The starting design is a 119-residue nanobody that meets a rhodanese domain-containing protein from Actinomycetes with all three of its CDR loops.

Target: MREVPLDALIEAHPLGATVLDVREQQEYLSGHVPGAIHIPMGEVPARLQDVPHAQPLYVICASGGRSQVSAAQLEAAGYEAVSVQEGTKGWIARGQAVVTGGSPN

Starting nanobody: EVQLLESGGGLVQPGGSLRLSCAASGRTSGIINMAWFRQAPGKERELVSEITLRGSAFYADSVKGRFTISRDNSKNTLYLQMNSLKPEDTAVYYCNAEVYEALELYDYWGQGTLVTVSS

A model of the two together, with the target as the first chain:
Amino acid sequence: MREVPLDALIEAHPLGATVLDVREQQEYLSGHVPGAIHIPMGEVPARLQDVPHAQPLYVICASGGRSQVSAAQLEAAGYEAVSVQEGTKGWIARGQAVVTGGSPN
Amino acid sequence: EVQLLESGGGLVQPGGSLRLSCAASGRTSGIINMAWFRQAPGKERELVSEITLRGSAFYADSVKGRFTISRDNSKNTLYLQMNSLKPEDTAVYYCNAEVYEALELYDYWGQGTLVTVSS
């Protein structure tokens, strides 16, 4: 399972990076990386058809722990998934914009 | 506000076991995720394990296979079963709860419980 530093996502995001947020629904609703698709970690193995196709797929959670689990599962299923270190809390701490609510944007 | 109280720390020999508990009180209805962190002398606090409201868990590589996180939502209590303890597990262990209330997320922390693994 591959990890990337948060700076890698910050740099790739304006270029159209594809992000999968694996946090719980309430966490996603409270603020998420703009454009992030939401699938809670516990649902990822049963919802592979909903996982976006990208090379790489950036998998993010709150702090970088849960996303390691999901990225490993996705990699085993043939996705090019990377886990984002520091997570959404790091994204917010760096002053990056978030979207609230249930829509990616 | 949520208050977190850890218990179960102590001195144990290498290879031994301990079970940590963390009781949450106060406005607990909004708790979604709970976690154990630890801080060893001279090191930064690190995530040990995390469990979601629905029971999905993460474990740091250093503890995987030896530690088990669990929660009892009816008692608002978090547990950490620590088996096969090593000297490098010596640290103050902190309980964390993430609370969703009024469309905001809040983190609450306990005061910590000391675990010492020594011959």

Numbering runs sequentially along each chain rather than following an antibody scheme. All structures here are modeled, so every effect on binding is a prediction, not a measurement.

In CDR1, I32 rests against target Q26 and E27, and N33 hydrogen-bonds to the latter. In CDR2, E50 and R54 form salt bridges with target R66 and E43, T52 touches target E24, and F58 lies on a helix at target G65, Q68 and V69. In CDR3, E98 and D107 pair with target K89, while Y100 and L105 cover target Q26, E27 and S30. Each variant is compared with the parent sequence, the best design so far.

R54I/L105Y comes out far behind in the prediction. Isoleucine cannot keep the salt bridge to target E43, and tyrosine puts a larger ring where leucine met target E27 and S30. The variant has no reliable pose, so either mutation could be responsible.

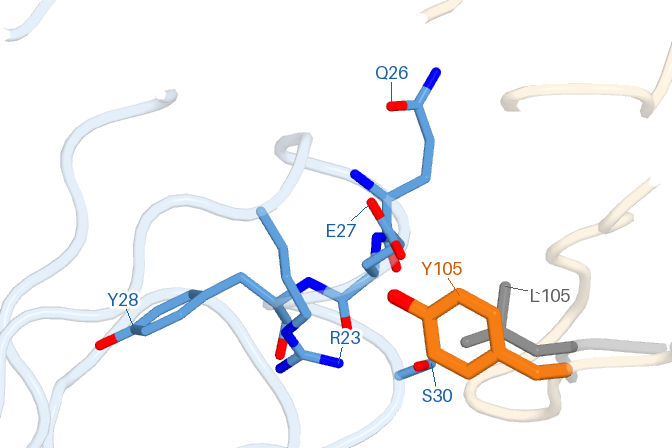
L105Y near target E27 and S30, overlaid on the parent's pose, with the old side chain gray, the new one orange and target residues blue. Each close-up shows one of several predicted models, with close polar atoms joined by dashes; only those that persist from model to model count as bonds in the text.

With T52K/F58L, predicted affinity is much lower, and the nanobody's placement is uncertain. A long, charged lysine may not fit where threonine sat beside target E24, while leucine offers the helix at target G65 less flat surface than phenylalanine.

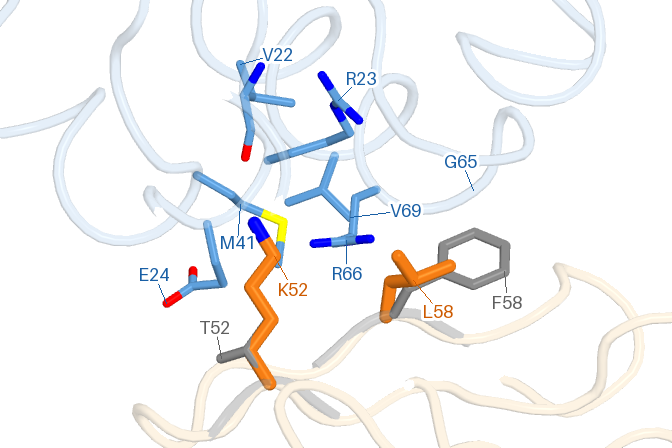
T52K and F58L on the parent's pose, with target E24, G65, R66 and V69.

A57P/Y100F also falls far behind in the prediction, without a dependable pose. A57 only grazes target M41 and V69, but proline could distort CDR2. Phenylalanine, meanwhile, strips the hydroxyl from the ring that rests on target Q26.

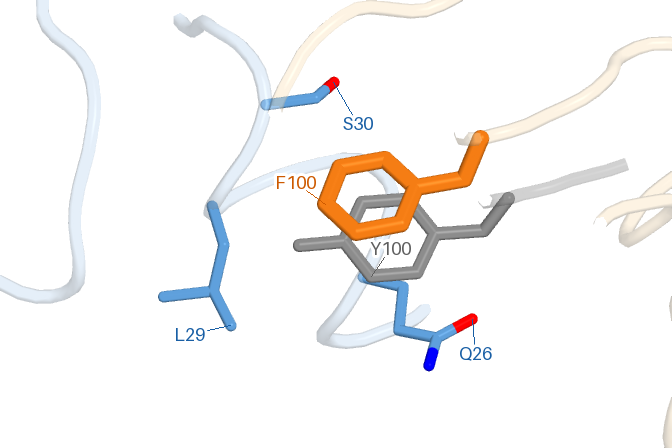
Y100F beside target Q26, L29 and S30.

Predicted affinity is far lower for S56V/F58S/Y100T. Besides altering a marginal contact with target M41 and G42, it swaps two interface rings for small polar side chains. That loss of surface may be why no clear binding mode emerges.

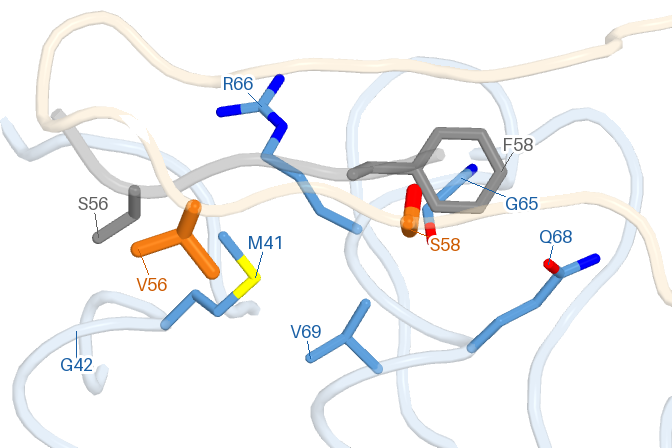
S56V and F58S with target M41, G42, G65 and V69.

I32V/N33R comes out ahead in the prediction and becomes the parent sequence. V32 keeps only the contact with target Q26, while R33 gives up the hydrogen bond to target E27 and sits near the like charges of target R66 and K89. That looks unpromising, and F58 also loses target V69. However, E50 gains a hydrogen bond to the backbone of target R66, and T52 now touches that residue and hydrogen-bonds to target E24. The pair may help by seating CDR2 better.

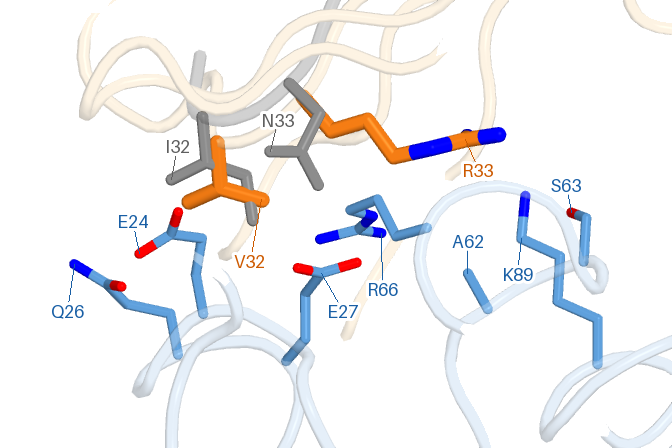
I32V and N33R among target Q26, E27, R66 and K89.

For A57V/L105N, predicted affinity is much lower and the pose unresolved. Valine adds branching at the edge of the interface, while asparagine replaces the leucine lying across target E27 and S30 with something more polar. Their effects cannot be separated.

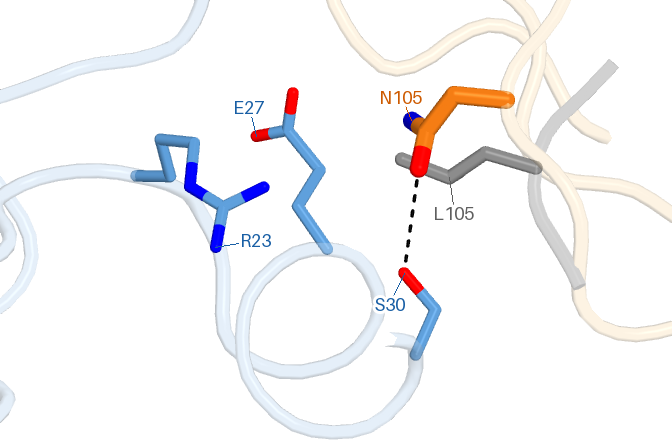
L105N near target R23, E27 and S30.

F58S on its own lands far behind in the prediction, with no trustworthy pose. The parent's ring covers target G65, R66 and Q68. Glycine has no side chain, so it leaves a patch of helix that a flat ring can approach closely and serine probably cannot cover.

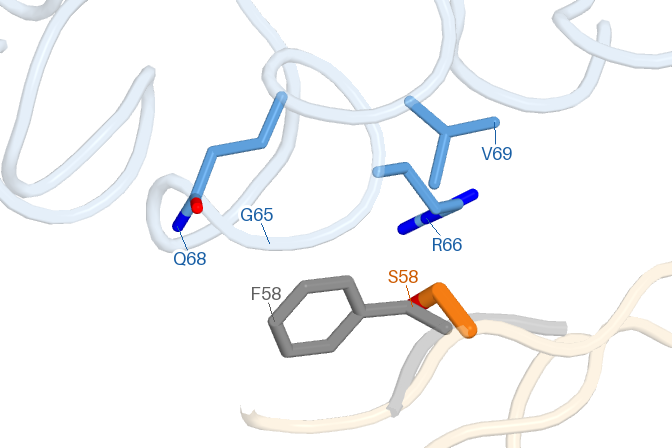
F58S on the parent's pose, facing target G65, R66, Q68 and V69.

R54M/S56A/Y100S has far lower predicted affinity. In this parent, R54 forms salt bridges with both target E24 and E43, whereas methionine just brushes the first. A56 loosens its contact with target M41, and S100 hardly reaches target Q26 and S30. Three contact points thin out together.

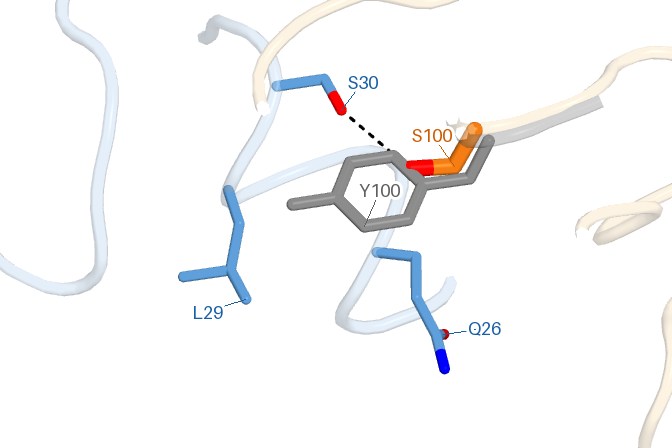
Y100S next to target Q26, L29 and S30.

The prediction puts V32I/F58K/Y100H far behind and gives it no settled placement. The variant restores isoleucine and shrinks a ring, both beside target Q26. It also trades the F58 ring for a positive charge near target R66, a plausible liability that is not isolated here.

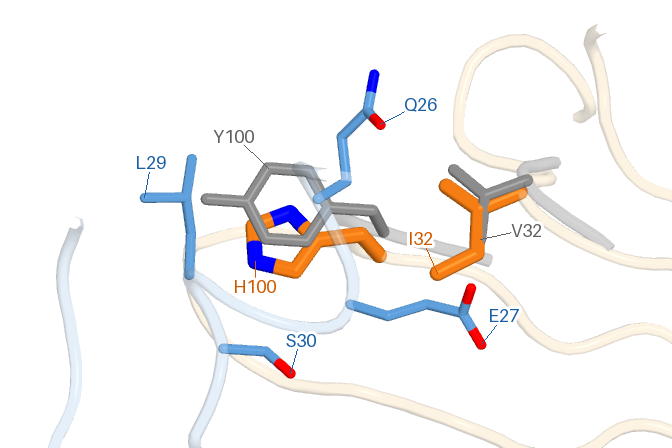
V32I and Y100H on the parent's pose, near target Q26, E27 and S30.

With R54G alone, predicted affinity is lower. Both salt bridges, to target E24 and E43, disappear. T52 also loses its hydrogen bond to target E24, and S56 its contact with target M41. The arginine seems both to match this acidic patch and to hold its neighbors in place.

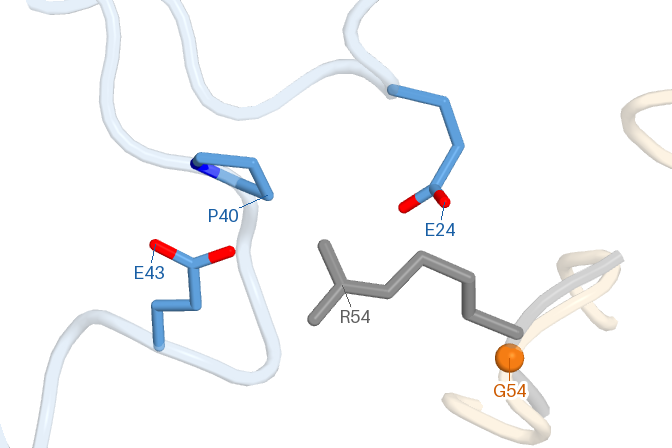
R54G with target E24, P40 and E43.

Y100I/L105Q comes out behind in the prediction. Isoleucine preserves the contacts with target Q26 and S30, but glutamine lets go of target E27 and only skims target R23, S30 and K89. E98 also loses its salt bridge to target K89. New contacts from V32 to target E27 and from L103 to target L29 apparently do not compensate.

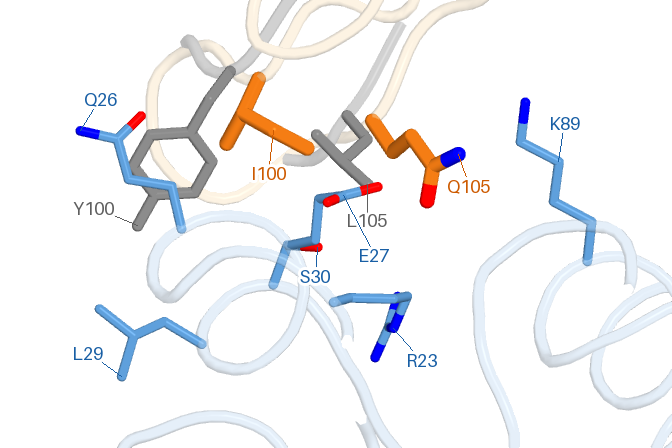
Y100I and L105Q near target Q26, E27, S30 and K89.

V32I/R33E/T52S gives much lower predicted affinity and no credible pose. Glutamate might seem a better neighbor for target R66 and K89, but acidic target E27 is nearby too. Serine also removes a methyl group from a residue nestled against target E24 and R66, so the charge reversal cannot be judged alone.

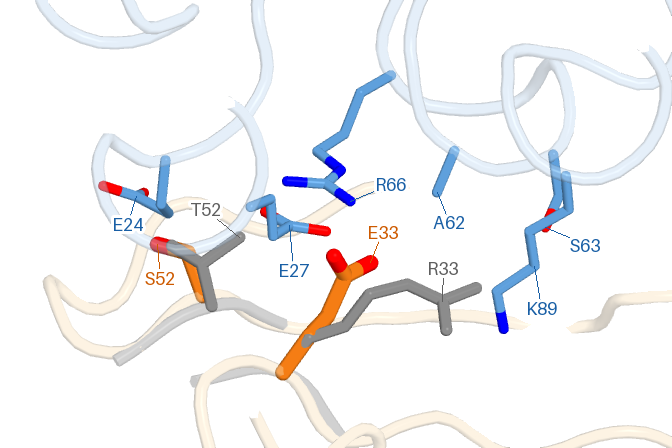
R33E and T52S on the parent's pose, among target E24, E27, R66 and K89.

Predicted affinity is lower with R54Y/L103I/L105F. Y54 lies against target E24 and Q26 and hydrogen-bonds to the latter, but forfeits both salt bridges. I103 stays peripheral, and F105 loses leucine's close fit to target E27 and S30. These losses seem to outweigh the gains, which include R33 reaching target A62 and S63.

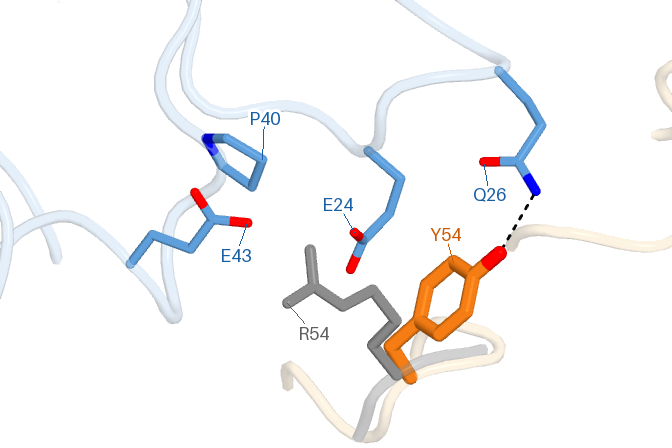
R54Y beside target E24, Q26 and E43.

L53Y moves ahead in the prediction and is carried forward. Leucine had no consistent target contact, whereas tyrosine rests against target E24 and Q26 and hydrogen-bonds to the latter. R33 also gains a hydrogen bond to target S63. Y54 made the same contacts in the previous variant, but position 53 supplies them without sacrificing the arginine, which likely explains the difference.

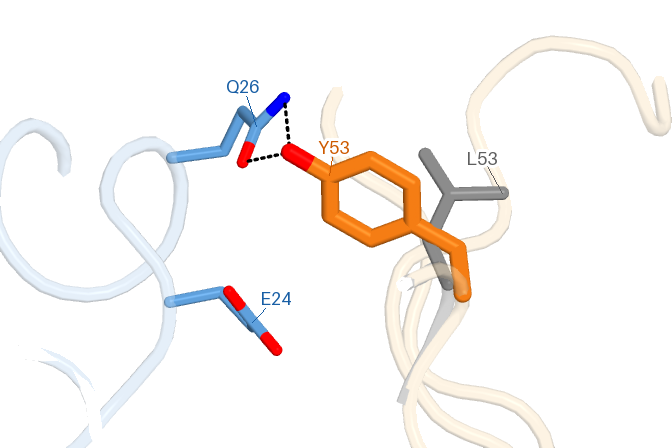
L53Y with target E24 and Q26.

For E98Y, predicted affinity is far lower, with no convincing pose. E98 sits close to the like charge of target E27, so removing it might look attractive. But it also forms a salt bridge with target K89. Losing that pairing, crowding the site with a ring, or both could account for the result.

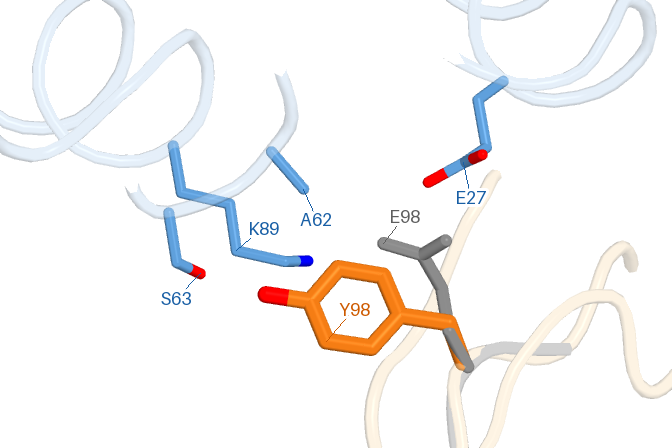
E98Y on the parent's pose, near target E27 and K89.

F58I finishes far behind in the prediction, and its placement is uncertain. Isoleucine is still hydrophobic, but its branched shape probably cannot match the ring's spread across target G65, R66, Q68 and V69. Together with F58S, this suggests that shape matters here as well as hydrophobicity.

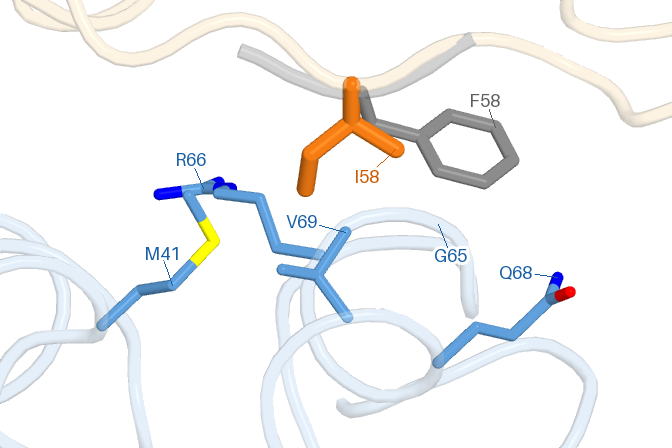
F58I on the parent's pose, against target G65, R66, Q68 and V69.

T52K/L105N shows much lower predicted affinity and no well-defined pose. Lysine could in principle pair with target E24, but it displaces threonine's hydrogen bond and brings positive charge toward target R66. Asparagine again removes the leucine beside target E27 and S30, so the cause remains ambiguous.

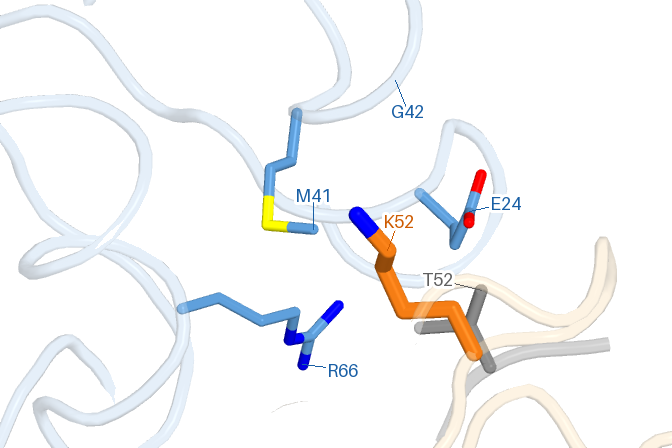
T52K on the parent's pose, with target E24, M41 and R66.

A57F/L103F/E104L comes out ahead in the prediction and is kept. Like the residues they replace, F57 only grazes target M41 and V69, and F103 and L104 only graze target S30. Elsewhere, R33 gains contact with target A62 while L105 loses target S30. These contacts do not explain the improvement, and no single mutation can be credited.

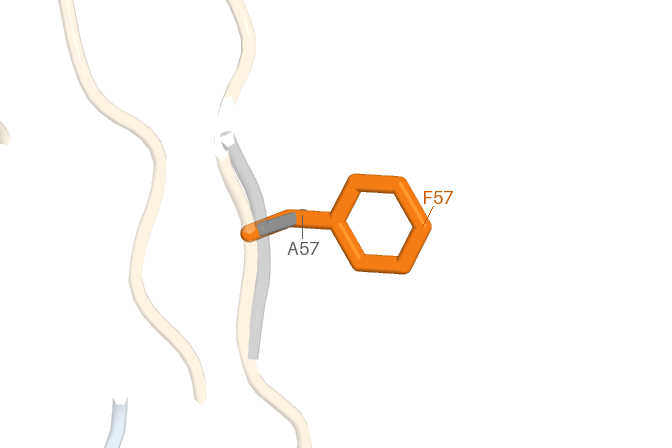
A57F, with no target residue close enough to be drawn.

The best design overall is I32V/N33R/L53Y/A57F/L103F/E104L. Its predicted affinity is far higher than the starting design's, and its interface is modeled with confidence.

Final nanobody: EVQLLESGGGLVQPGGSLRLSCAASGRTSGIVRMAWFRQAPGKERELVSEITYRGSFFYADSVKGRFTISRDNSKNTLYLQMNSLKPEDTAVYYCNAEVYEAFLLYDYWGQGTLVTVSS

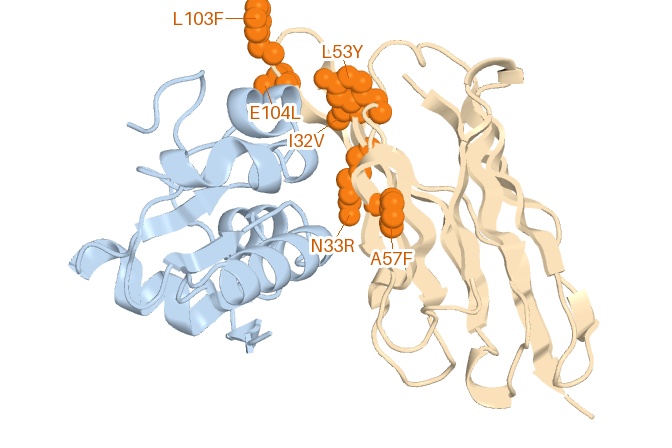
The final complex, with the target pale blue, the nanobody pale orange and side chains that differ from the start as orange spheres.

For this target, the predictions favor a binder anchored through CDR2. That means a flat aromatic ring at position 58 over target G65 and Q68, arginine at 54 between target E24 and E43, and tyrosine at 53 reaching target Q26. E50 and T52 complete that surface with hydrogen bonds to target R66 and E24. In CDR3, the predictions favor glutamate at 98, which joins D107 in pairing with target K89. In CDR1, V32 and R33 are favored as a pair.

The evidence for keeping T52, Y100 and L105 is weaker, since every variant that changed them came out behind in the prediction but carried other mutations too. Positions 57, 103 and 104 accept large hydrophobic residues in the one combination kept. The changes to avoid are replacing the ring at 58 with a small or branched side chain, removing the charge at 54 or 98, and relieving an apparent charge clash at the cost of a salt bridge.